Target: a bacterial glutaredoxin

Target sequence: MSEIQQVIQETVEGNRVVLFMKGSKTFPQCGFSARAVEILKRCGTEFKDVNVLTDPQLRQGIKDFSNWPTIPQIYVDGKFIGGSDILIEMYESGELQRLLTP

Starting minibinder sequence: GKEEALALLRKYVEKYAGELKEFLEFLREEARRKKVVYSADLIIRLALEYIVDLVDDPEIQRFLMESDSNVEAAREVVKEFIEERFPEYLEEQ

Predicted starting complex, target first:
């Protein structure tokens, strides 16, 4: 496991909900990332945001880690859930709310 | 403006048609593995997200952040391209 893969693994295991995104939850820098932040806020969930724009190795590393080629990426309980549009689909169906409920 | 951003997106989709095809194939395999069906609408939405991330162009990103109407217009560009070049990926069930 590469150094960046280990960092990603520790992050997703150390926080129940993690959002790897472009920008921060306060200042998203892409509409897809902004939309993911909004959905998670509407669910009332605490989450750790990780800005991939600060480190190109992290940006590529998260894509390799999940085998999913886009940003943002949402992890819940150490498992990759999807990106922006999958999150929207799960929110509209109620599945995301059920997943995030303790 | 809008027409300039859409023209730019069309150029990117054409330039990265090969990568787009690989992504569409990836979605087909992902759906098979998960035993789910991705609707044509979801496939188009994911394809736009993929191209935008791959290209990482601030003009496209600002265009999409301006309004939902701009997002719908961008989806139409991607839809039309896939329908013309790779229509088999929109008819998967």
């Amino acid at each position: 496991m590469s150094e960046i893969q280990q960092v990603i693994q520790e992050t997703v295991e150390g926080n129940r909900v993690v959002l790897f995104m472009k920008g921060s939850k306060t200042f998203p820098q892409c509409g897809f990332s902004a939309r993911a932040v909004e959905i998670l806020k509407r669910c009332g969930t605490e989450f750790k945001d990780v800005n991939v724009l600060t480190d190109p190795q992290l940006r590529q590393g998260i894509k390799d880690f999940s085998n999913w080629p886009t940003i943002p990426q949402i992890y819940v309980d150490g498992k990759f859930i999807g990106g922006s549009d999958i999150l929207i689909e799960m929110y509209e169906s109620g599945e995301l709310q059920r997943l995030l409920t303790p | 403006g809008k027409e300039e951003a859409l023209a730019l997106l069309r150029k990117y989709v054409e330039k990265y048609a090969g990568e787009l095809k690989e992504f569409l194939e990836f979605l087909r395999e992902e759906a098979r593995r998960k035993k789910v069906v991705y609707s044509a609408d979801l496939i188009i939405r994911l394809a736009l997200e993929y191209i935008v991330d791959l290209v990482d162009d601030p003009e496209i990103q600002r265009f999409l952040m301006e309004s939902d109407s701009n997002v719908e217009a961008a989806r139409e560009v991607v839809k039309e391209f896939i329908e013309e070049r790779f229509p088999e990926y929109l008819e998967e069930q």

All structures and outcomes here are computed rather than measured, so every statement about binding is a prediction from a modelled interface.

## Round 1: Leu48Phe

Problem: Is the Leu48Phe variant predicted to outbind the starting design?

Solution: No, it underperforms, and the starting design remains the parent. Either side chain, on the binder's second helix, rests against target Phe32. With phenylalanine, however, binder Arg45 and Arg75 lose their salt bridges to target Asp85, and binder Met65 leaves target Gly31. The larger ring may disturb how the binder sits.

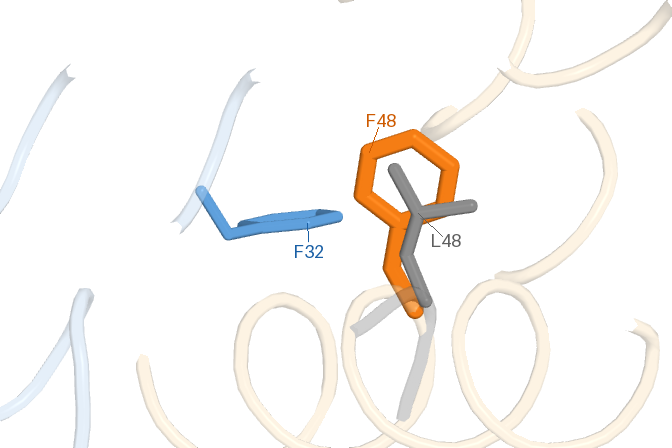
Leu48Phe beside target Phe32, with the old side chain gray, the new one orange and the target's residues blue. Throughout, dashed lines are the polar contacts of just the one model drawn; the text counts only contacts that most of the models share.

## Round 2: Gln61Glu

Problem: Is Gln61Glu predicted to improve on the parent?

Solution: Yes, it is an improvement and becomes the parent. Glutamine, on the binder's third helix, only grazes target Lys22 and Gln29. Glutamate forms a salt bridge with Lys22 and lies against target Cys30, while binder Leu42 gains contact with target Asp85. The side chains are similar in size, so the new negative charge probably explains the gain.

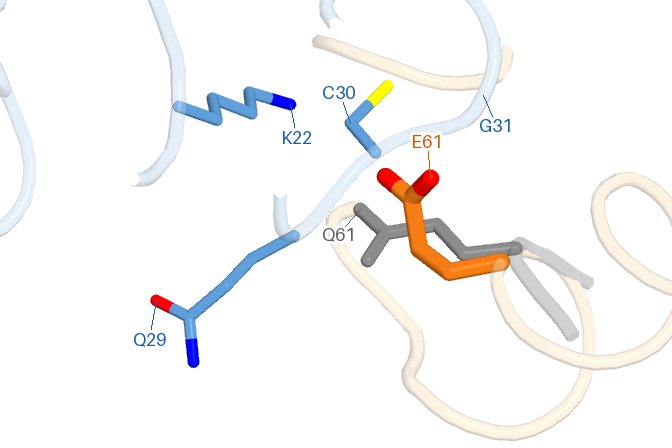
Gln61Glu with target Lys22, Gln29, Cys30 and Gly31.

## Round 3: Arg45Lys

Problem: Is the modelled effect of Arg45Lys on affinity enhancing, neutral or detrimental?

Solution: Enhancing in the model, so it is carried forward with Glu61. Arginine, on the second helix, forms salt bridges with target Asp85 and Glu89. Lysine still touches Asp85 but keeps neither bridge, and binder Glu49 loses its hydrogen bond to the backbone of target Ser84. These losses do not explain the improvement.

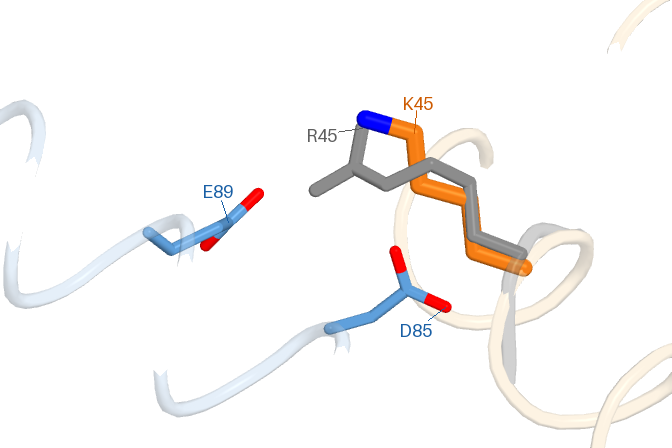
Arg45Lys with target Asp85 and Glu89.

## Round 4: Glu61Leu

Problem: How is Glu61Leu expected to affect binding?

Solution: Very unfavourably: predicted binding suffers greatly, and Glu61 stays. Leucine keeps the contact with target Cys30 but cannot form a salt bridge to target Lys22. Binder Asp56 pairs with that lysine instead, apparently without making up for the loss.

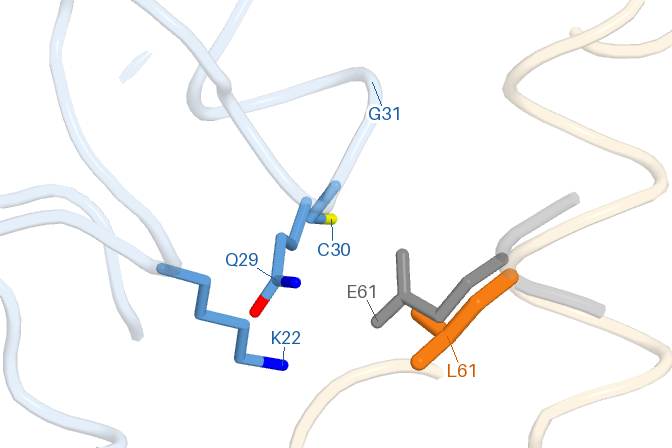
Glu61Leu with target Lys22, Gln29, Cys30 and Gly31.

## Round 5: Asp53Leu

Problem: Does Asp53Leu outperform the parent in predicted binding?

Solution: No, it falls far short and is dropped. Aspartate, on the second helix, forms salt bridges with target Lys22, Arg59 and Lys63. Leucine trades them for a contact with target Thr70, although binder Asp56 picks up Lys22. A hydrocarbon side chain probably leaves this positive cluster poorly compensated.

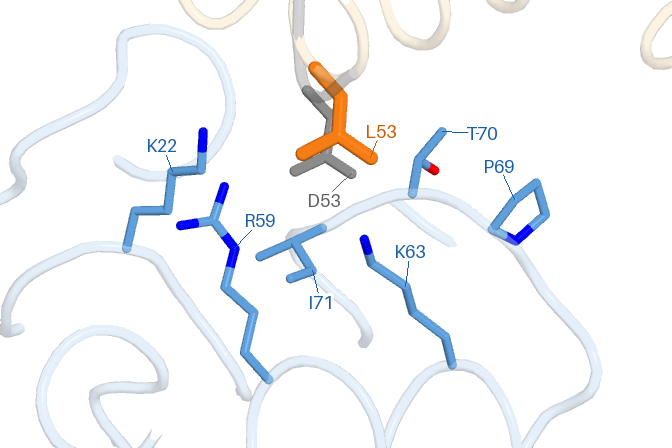
Asp53Leu with target Lys22, Arg59, Lys63, Pro69, Thr70 and Ile71.

## Round 6: Glu61Gln

Problem: Would Glu61Gln be a predicted improvement on the parent?

Solution: No, it is a step backward, and Glu61 is kept. Restoring glutamine preserves the contact with target Cys30 but breaks the salt bridge to target Lys22, which again pairs with binder Asp56. Both neutral residues trail glutamate, pointing to charge as the useful feature. Glutamine may cost less than leucine because it remains polar.

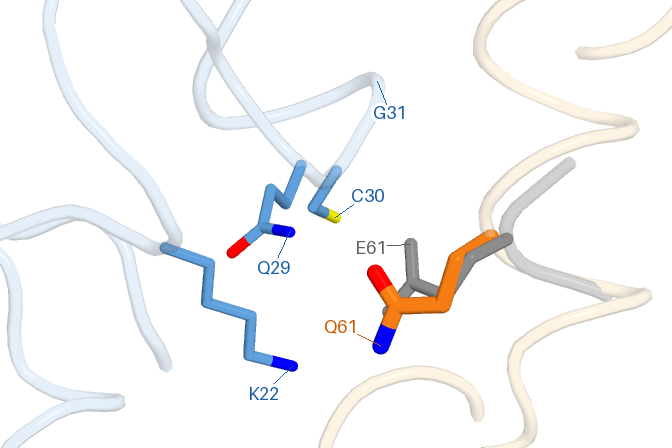
Glu61Gln with target Lys22, Gln29, Cys30 and Gly31.

## Round 7: Asp68Gln

Problem: Is Asp68Gln enhancing, neutral or detrimental for computed affinity?

Solution: Detrimental to computed affinity, so Asp68 stays. On the binder's fourth helix, aspartate forms a salt bridge with target Arg35. Glutamine offers that arginine only a hydrogen bond, and a neutral amide is likely a poorer partner than a carboxylate.

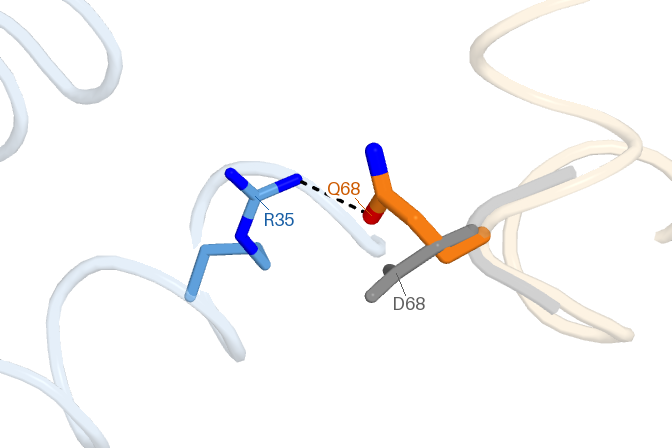
Asp68Gln with target Arg35.

## Round 8: Asp53Glu

Problem: What is the predicted effect of Asp53Glu on binding?

Solution: Favourable: modelled binding improves, and Glu53 joins Lys45 and Glu61 in the parent. Glutamate keeps the salt bridges to target Lys22, Arg59 and Lys63 and also nestles against Lys63 and target Thr70. Binder Glu49 now touches Thr70 too. The extra methylene seems to add packing while preserving the charge that leucine lacks.

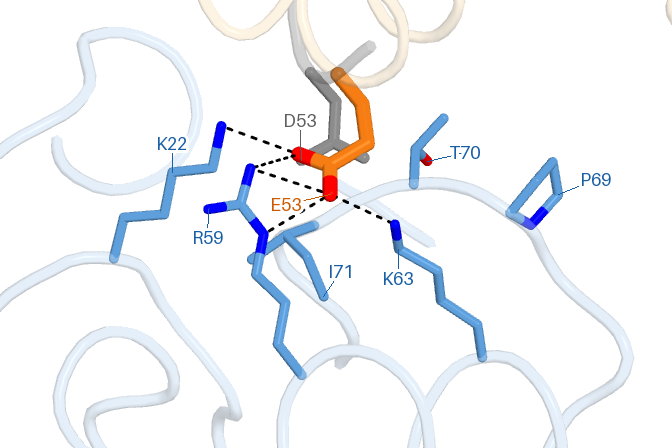
Asp53Glu with target Lys22, Arg59, Lys63, Pro69, Thr70 and Ile71.

## Round 9: Leu42Trp

Problem: Is the Leu42Trp variant expected to bind better than the parent?

Solution: No, it underperforms by a wide margin and is discarded. Leucine, on the second helix, touches target Asp85, whereas tryptophan spreads across target Asp85, Ile86 and Glu89. Binder Met65 gains contact with target Gly31, but binder Leu46 loses Ile86. The bulky ring may displace a neighbour that fits better.

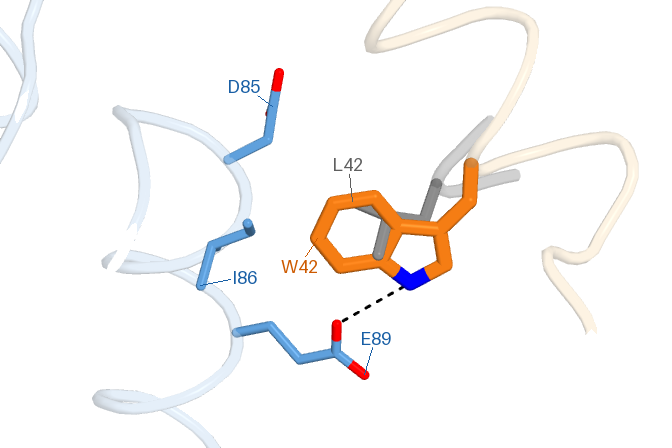
Leu42Trp with target Asp85, Ile86 and Glu89.

## Round 10: Leu27Phe

Problem: Do the predictions make Leu27Phe an improvement?

Solution: No, it is a step backward, and Leu27 remains. Both residues, on the binder's first helix, lean on target Trp68. With phenylalanine, binder Phe26 loses target Pro69 and binder Leu46 loses Trp68, which suggests that the added bulk upsets the surrounding packing.

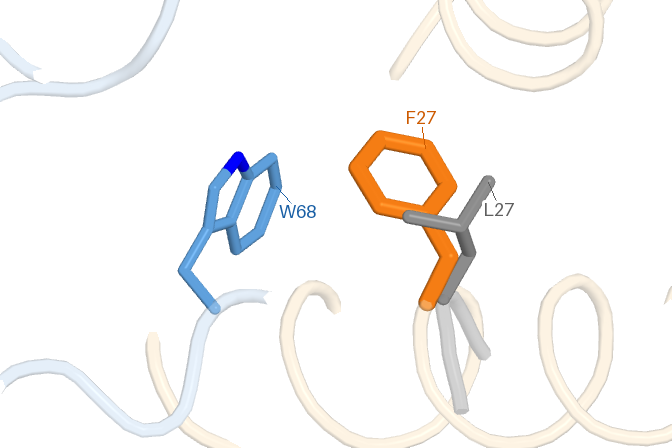
Leu27Phe with target Trp68.

## Round 11: Leu42Lys

Problem: For modelled affinity, is Leu42Lys enhancing, neutral or detrimental?

Solution: Detrimental in the model, so the parent is unchanged. Lysine gives up leucine's contact with target Asp85 and reaches target Glu89, forming a salt bridge. The backbone of binder Leu64 also gains a hydrogen bond to target Arg35. These additions do not explain the decline, though leucine's compact nonpolar shape may suit the site better.

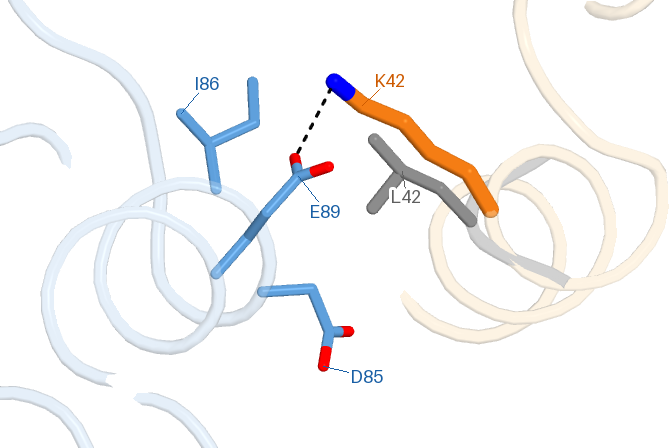
Leu42Lys with target Asp85, Ile86 and Glu89.

## Round 12: Val52Leu

Problem: What does Val52Leu do to predicted binding?

Solution: The effect is unfavourable: predicted binding suffers, and Val52 is retained. Either residue, on the second helix, meets target Phe32, but with leucine here binder Leu64 loses its own contact with that ring. As at position 48, the space around Phe32 appears to suit the smaller side chain.

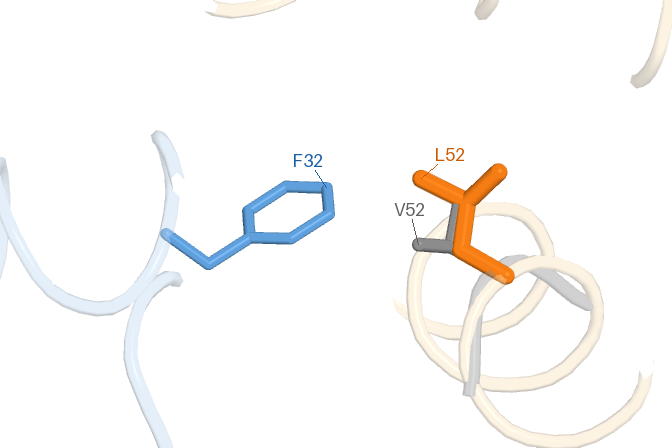
Val52Leu with target Phe32.

## Round 13: Tyr50Phe

Problem: Does Tyr50Phe beat the parent in modelled binding?

Solution: No, they perform alike, and the parent keeps Tyr50. Tyrosine, on the second helix, lies against target Pro69 and Thr70, while phenylalanine touches only Pro69. The hydroxyl and the Thr70 contact therefore seem to contribute little.

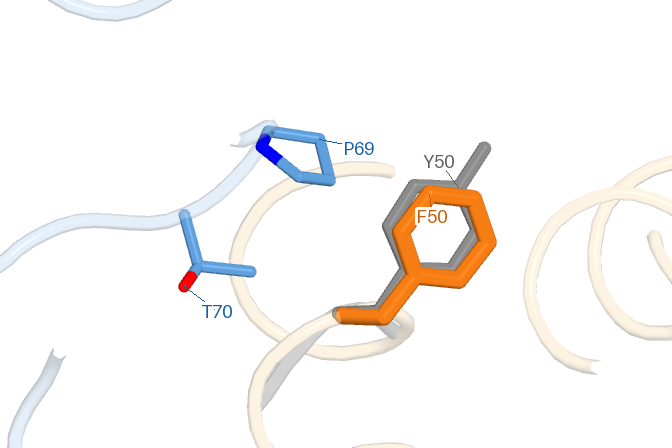
Tyr50Phe with target Pro69 and Thr70.

## Round 14: Asp56Tyr

Problem: Is Asp56Tyr computed to be an advance on the parent?

Solution: No, it is a setback and is not kept. Aspartate, in the loop after the second helix, forms a salt bridge with target Arg59. Tyrosine merely rests against that arginine, and binder Val71 gains contact with target Arg35. The new packing apparently cannot replace the charge pair.

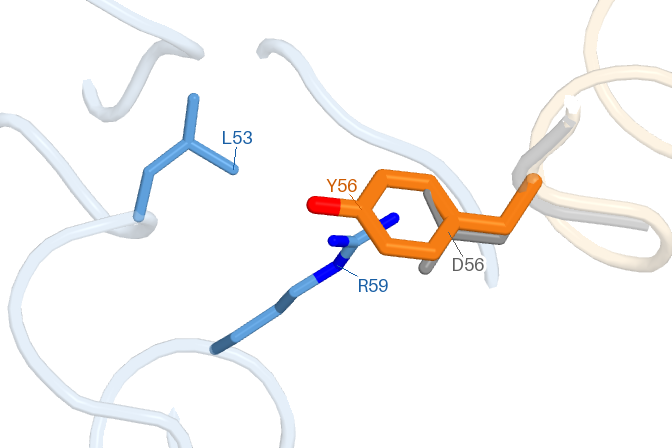
Asp56Tyr with target Leu53 and Arg59.

## Round 15: Phe23Asn

Problem: Is the predicted effect of Phe23Asn on affinity enhancing, neutral or detrimental?

Solution: Neutral in the prediction, and Phe23 stays. Phenylalanine, on the first helix, sits against target Pro69, which asparagine hardly reaches. Binder Glu49 also loses contact with target Thr70. The ring seems dispensable, perhaps because binder Phe26 and Tyr50 also cover Pro69.

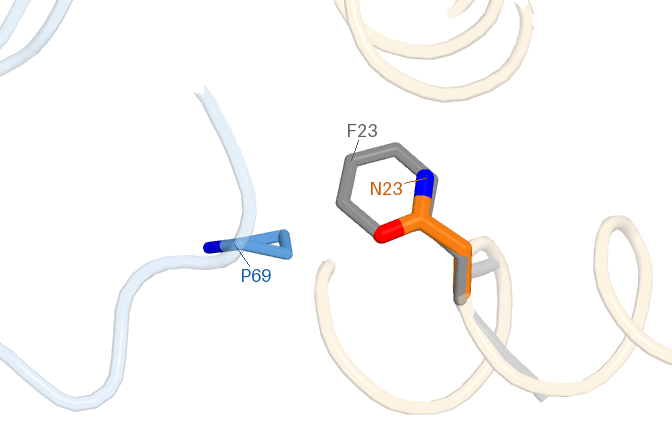
Phe23Asn with target Pro69.

## Round 16: Glu49Lys

Problem: How does Glu49Lys affect computed binding to the target?

Solution: Very unfavourably: computed binding drops sharply, and Glu49 is kept. Glutamate, on the second helix, touches target Phe32, Thr70 and Asp85 and hydrogen-bonds to the Asp85 backbone, despite their like charges. Lysine keeps Phe32 and Thr70, forms a salt bridge with Asp85 and hydrogen-bonds to target Ser84. However, the backbone bond disappears, binder Leu42 loses Asp85 and binder Leu46 loses target Ile86. Those losses may outweigh the better charge match.

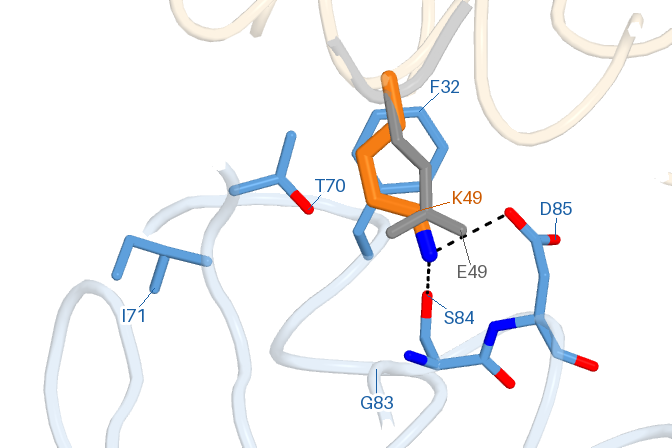
Glu49Lys with target Phe32, Thr70, Ile71, Gly83, Ser84 and Asp85.

## Round 17: Leu42His

Problem: Is Leu42His predicted to outperform the parent at binding?

Solution: No, it does far worse, and Leu42 stays. Histidine trades contact with target Asp85 for target Ile86 and Glu89. Binder Leu46 loses Ile86, binder Glu49 no longer rests against Asp85, and binder Glu53 leaves target Thr70. Like tryptophan, this ring seems to take Ile86 at the expense of Leu46, which may be why both cost more than lysine.

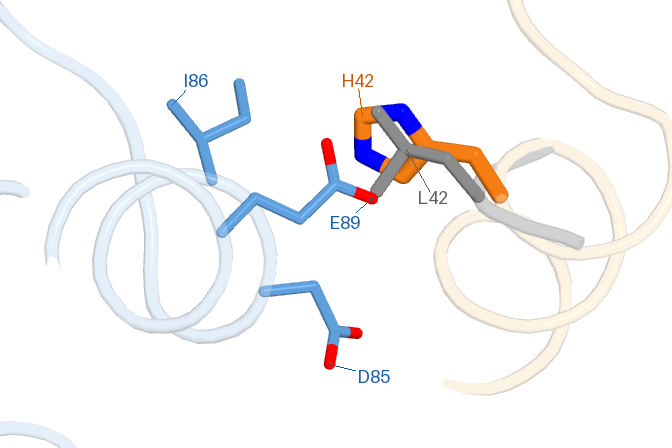
Leu42His with target Asp85, Ile86 and Glu89.

## What the target wants from a binder

The best design is Arg45Lys/Asp53Glu/Gln61Glu. It is predicted to bind far better than the starting design, and its interface is modelled with confidence.

Final sequence: GKEEALALLRKYVEKYAGELKEFLEFLREEARRKKVVYSADLIIKLALEYIVELVDDPEIERFLMESDSNVEAAREVVKEFIEERFPEYLEEQ

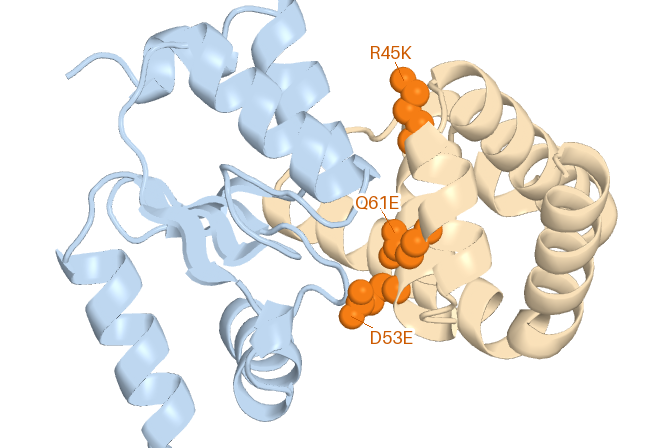
The whole final complex, with the target pale blue, the binder pale orange and the side chains that differ from the start as orange spheres.

The predictions favour acidic side chains opposite the target's positive residues. Binder Glu53 meets Lys22, Arg59 and Lys63, Glu61 meets Lys22, Asp56 meets Arg59, and Asp68 meets Arg35. Every neutral replacement tried at these positions weakens predicted binding, and position 53 does better with glutamate than with aspartate.

Around the target's aromatic residues, the predictions favour modest aliphatic side chains: binder Leu48 and Val52 at Phe32, and binder Leu27 at Trp68. Enlarging any of them costs contacts elsewhere. Near target Pro69 there is more freedom, since binder position 50 tolerates phenylalanine and position 23 tolerates asparagine.

Near target Asp85, Ile86 and Glu89, the models favour binder Leu42, Lys45 and Glu49, with Leu46 left in contact with Ile86. They argue against rings at position 42, and against lysine at 42 or 49 even though it gains a salt bridge. On this acidic patch, predicted binding seems to depend more on fit than on pairing opposite charges.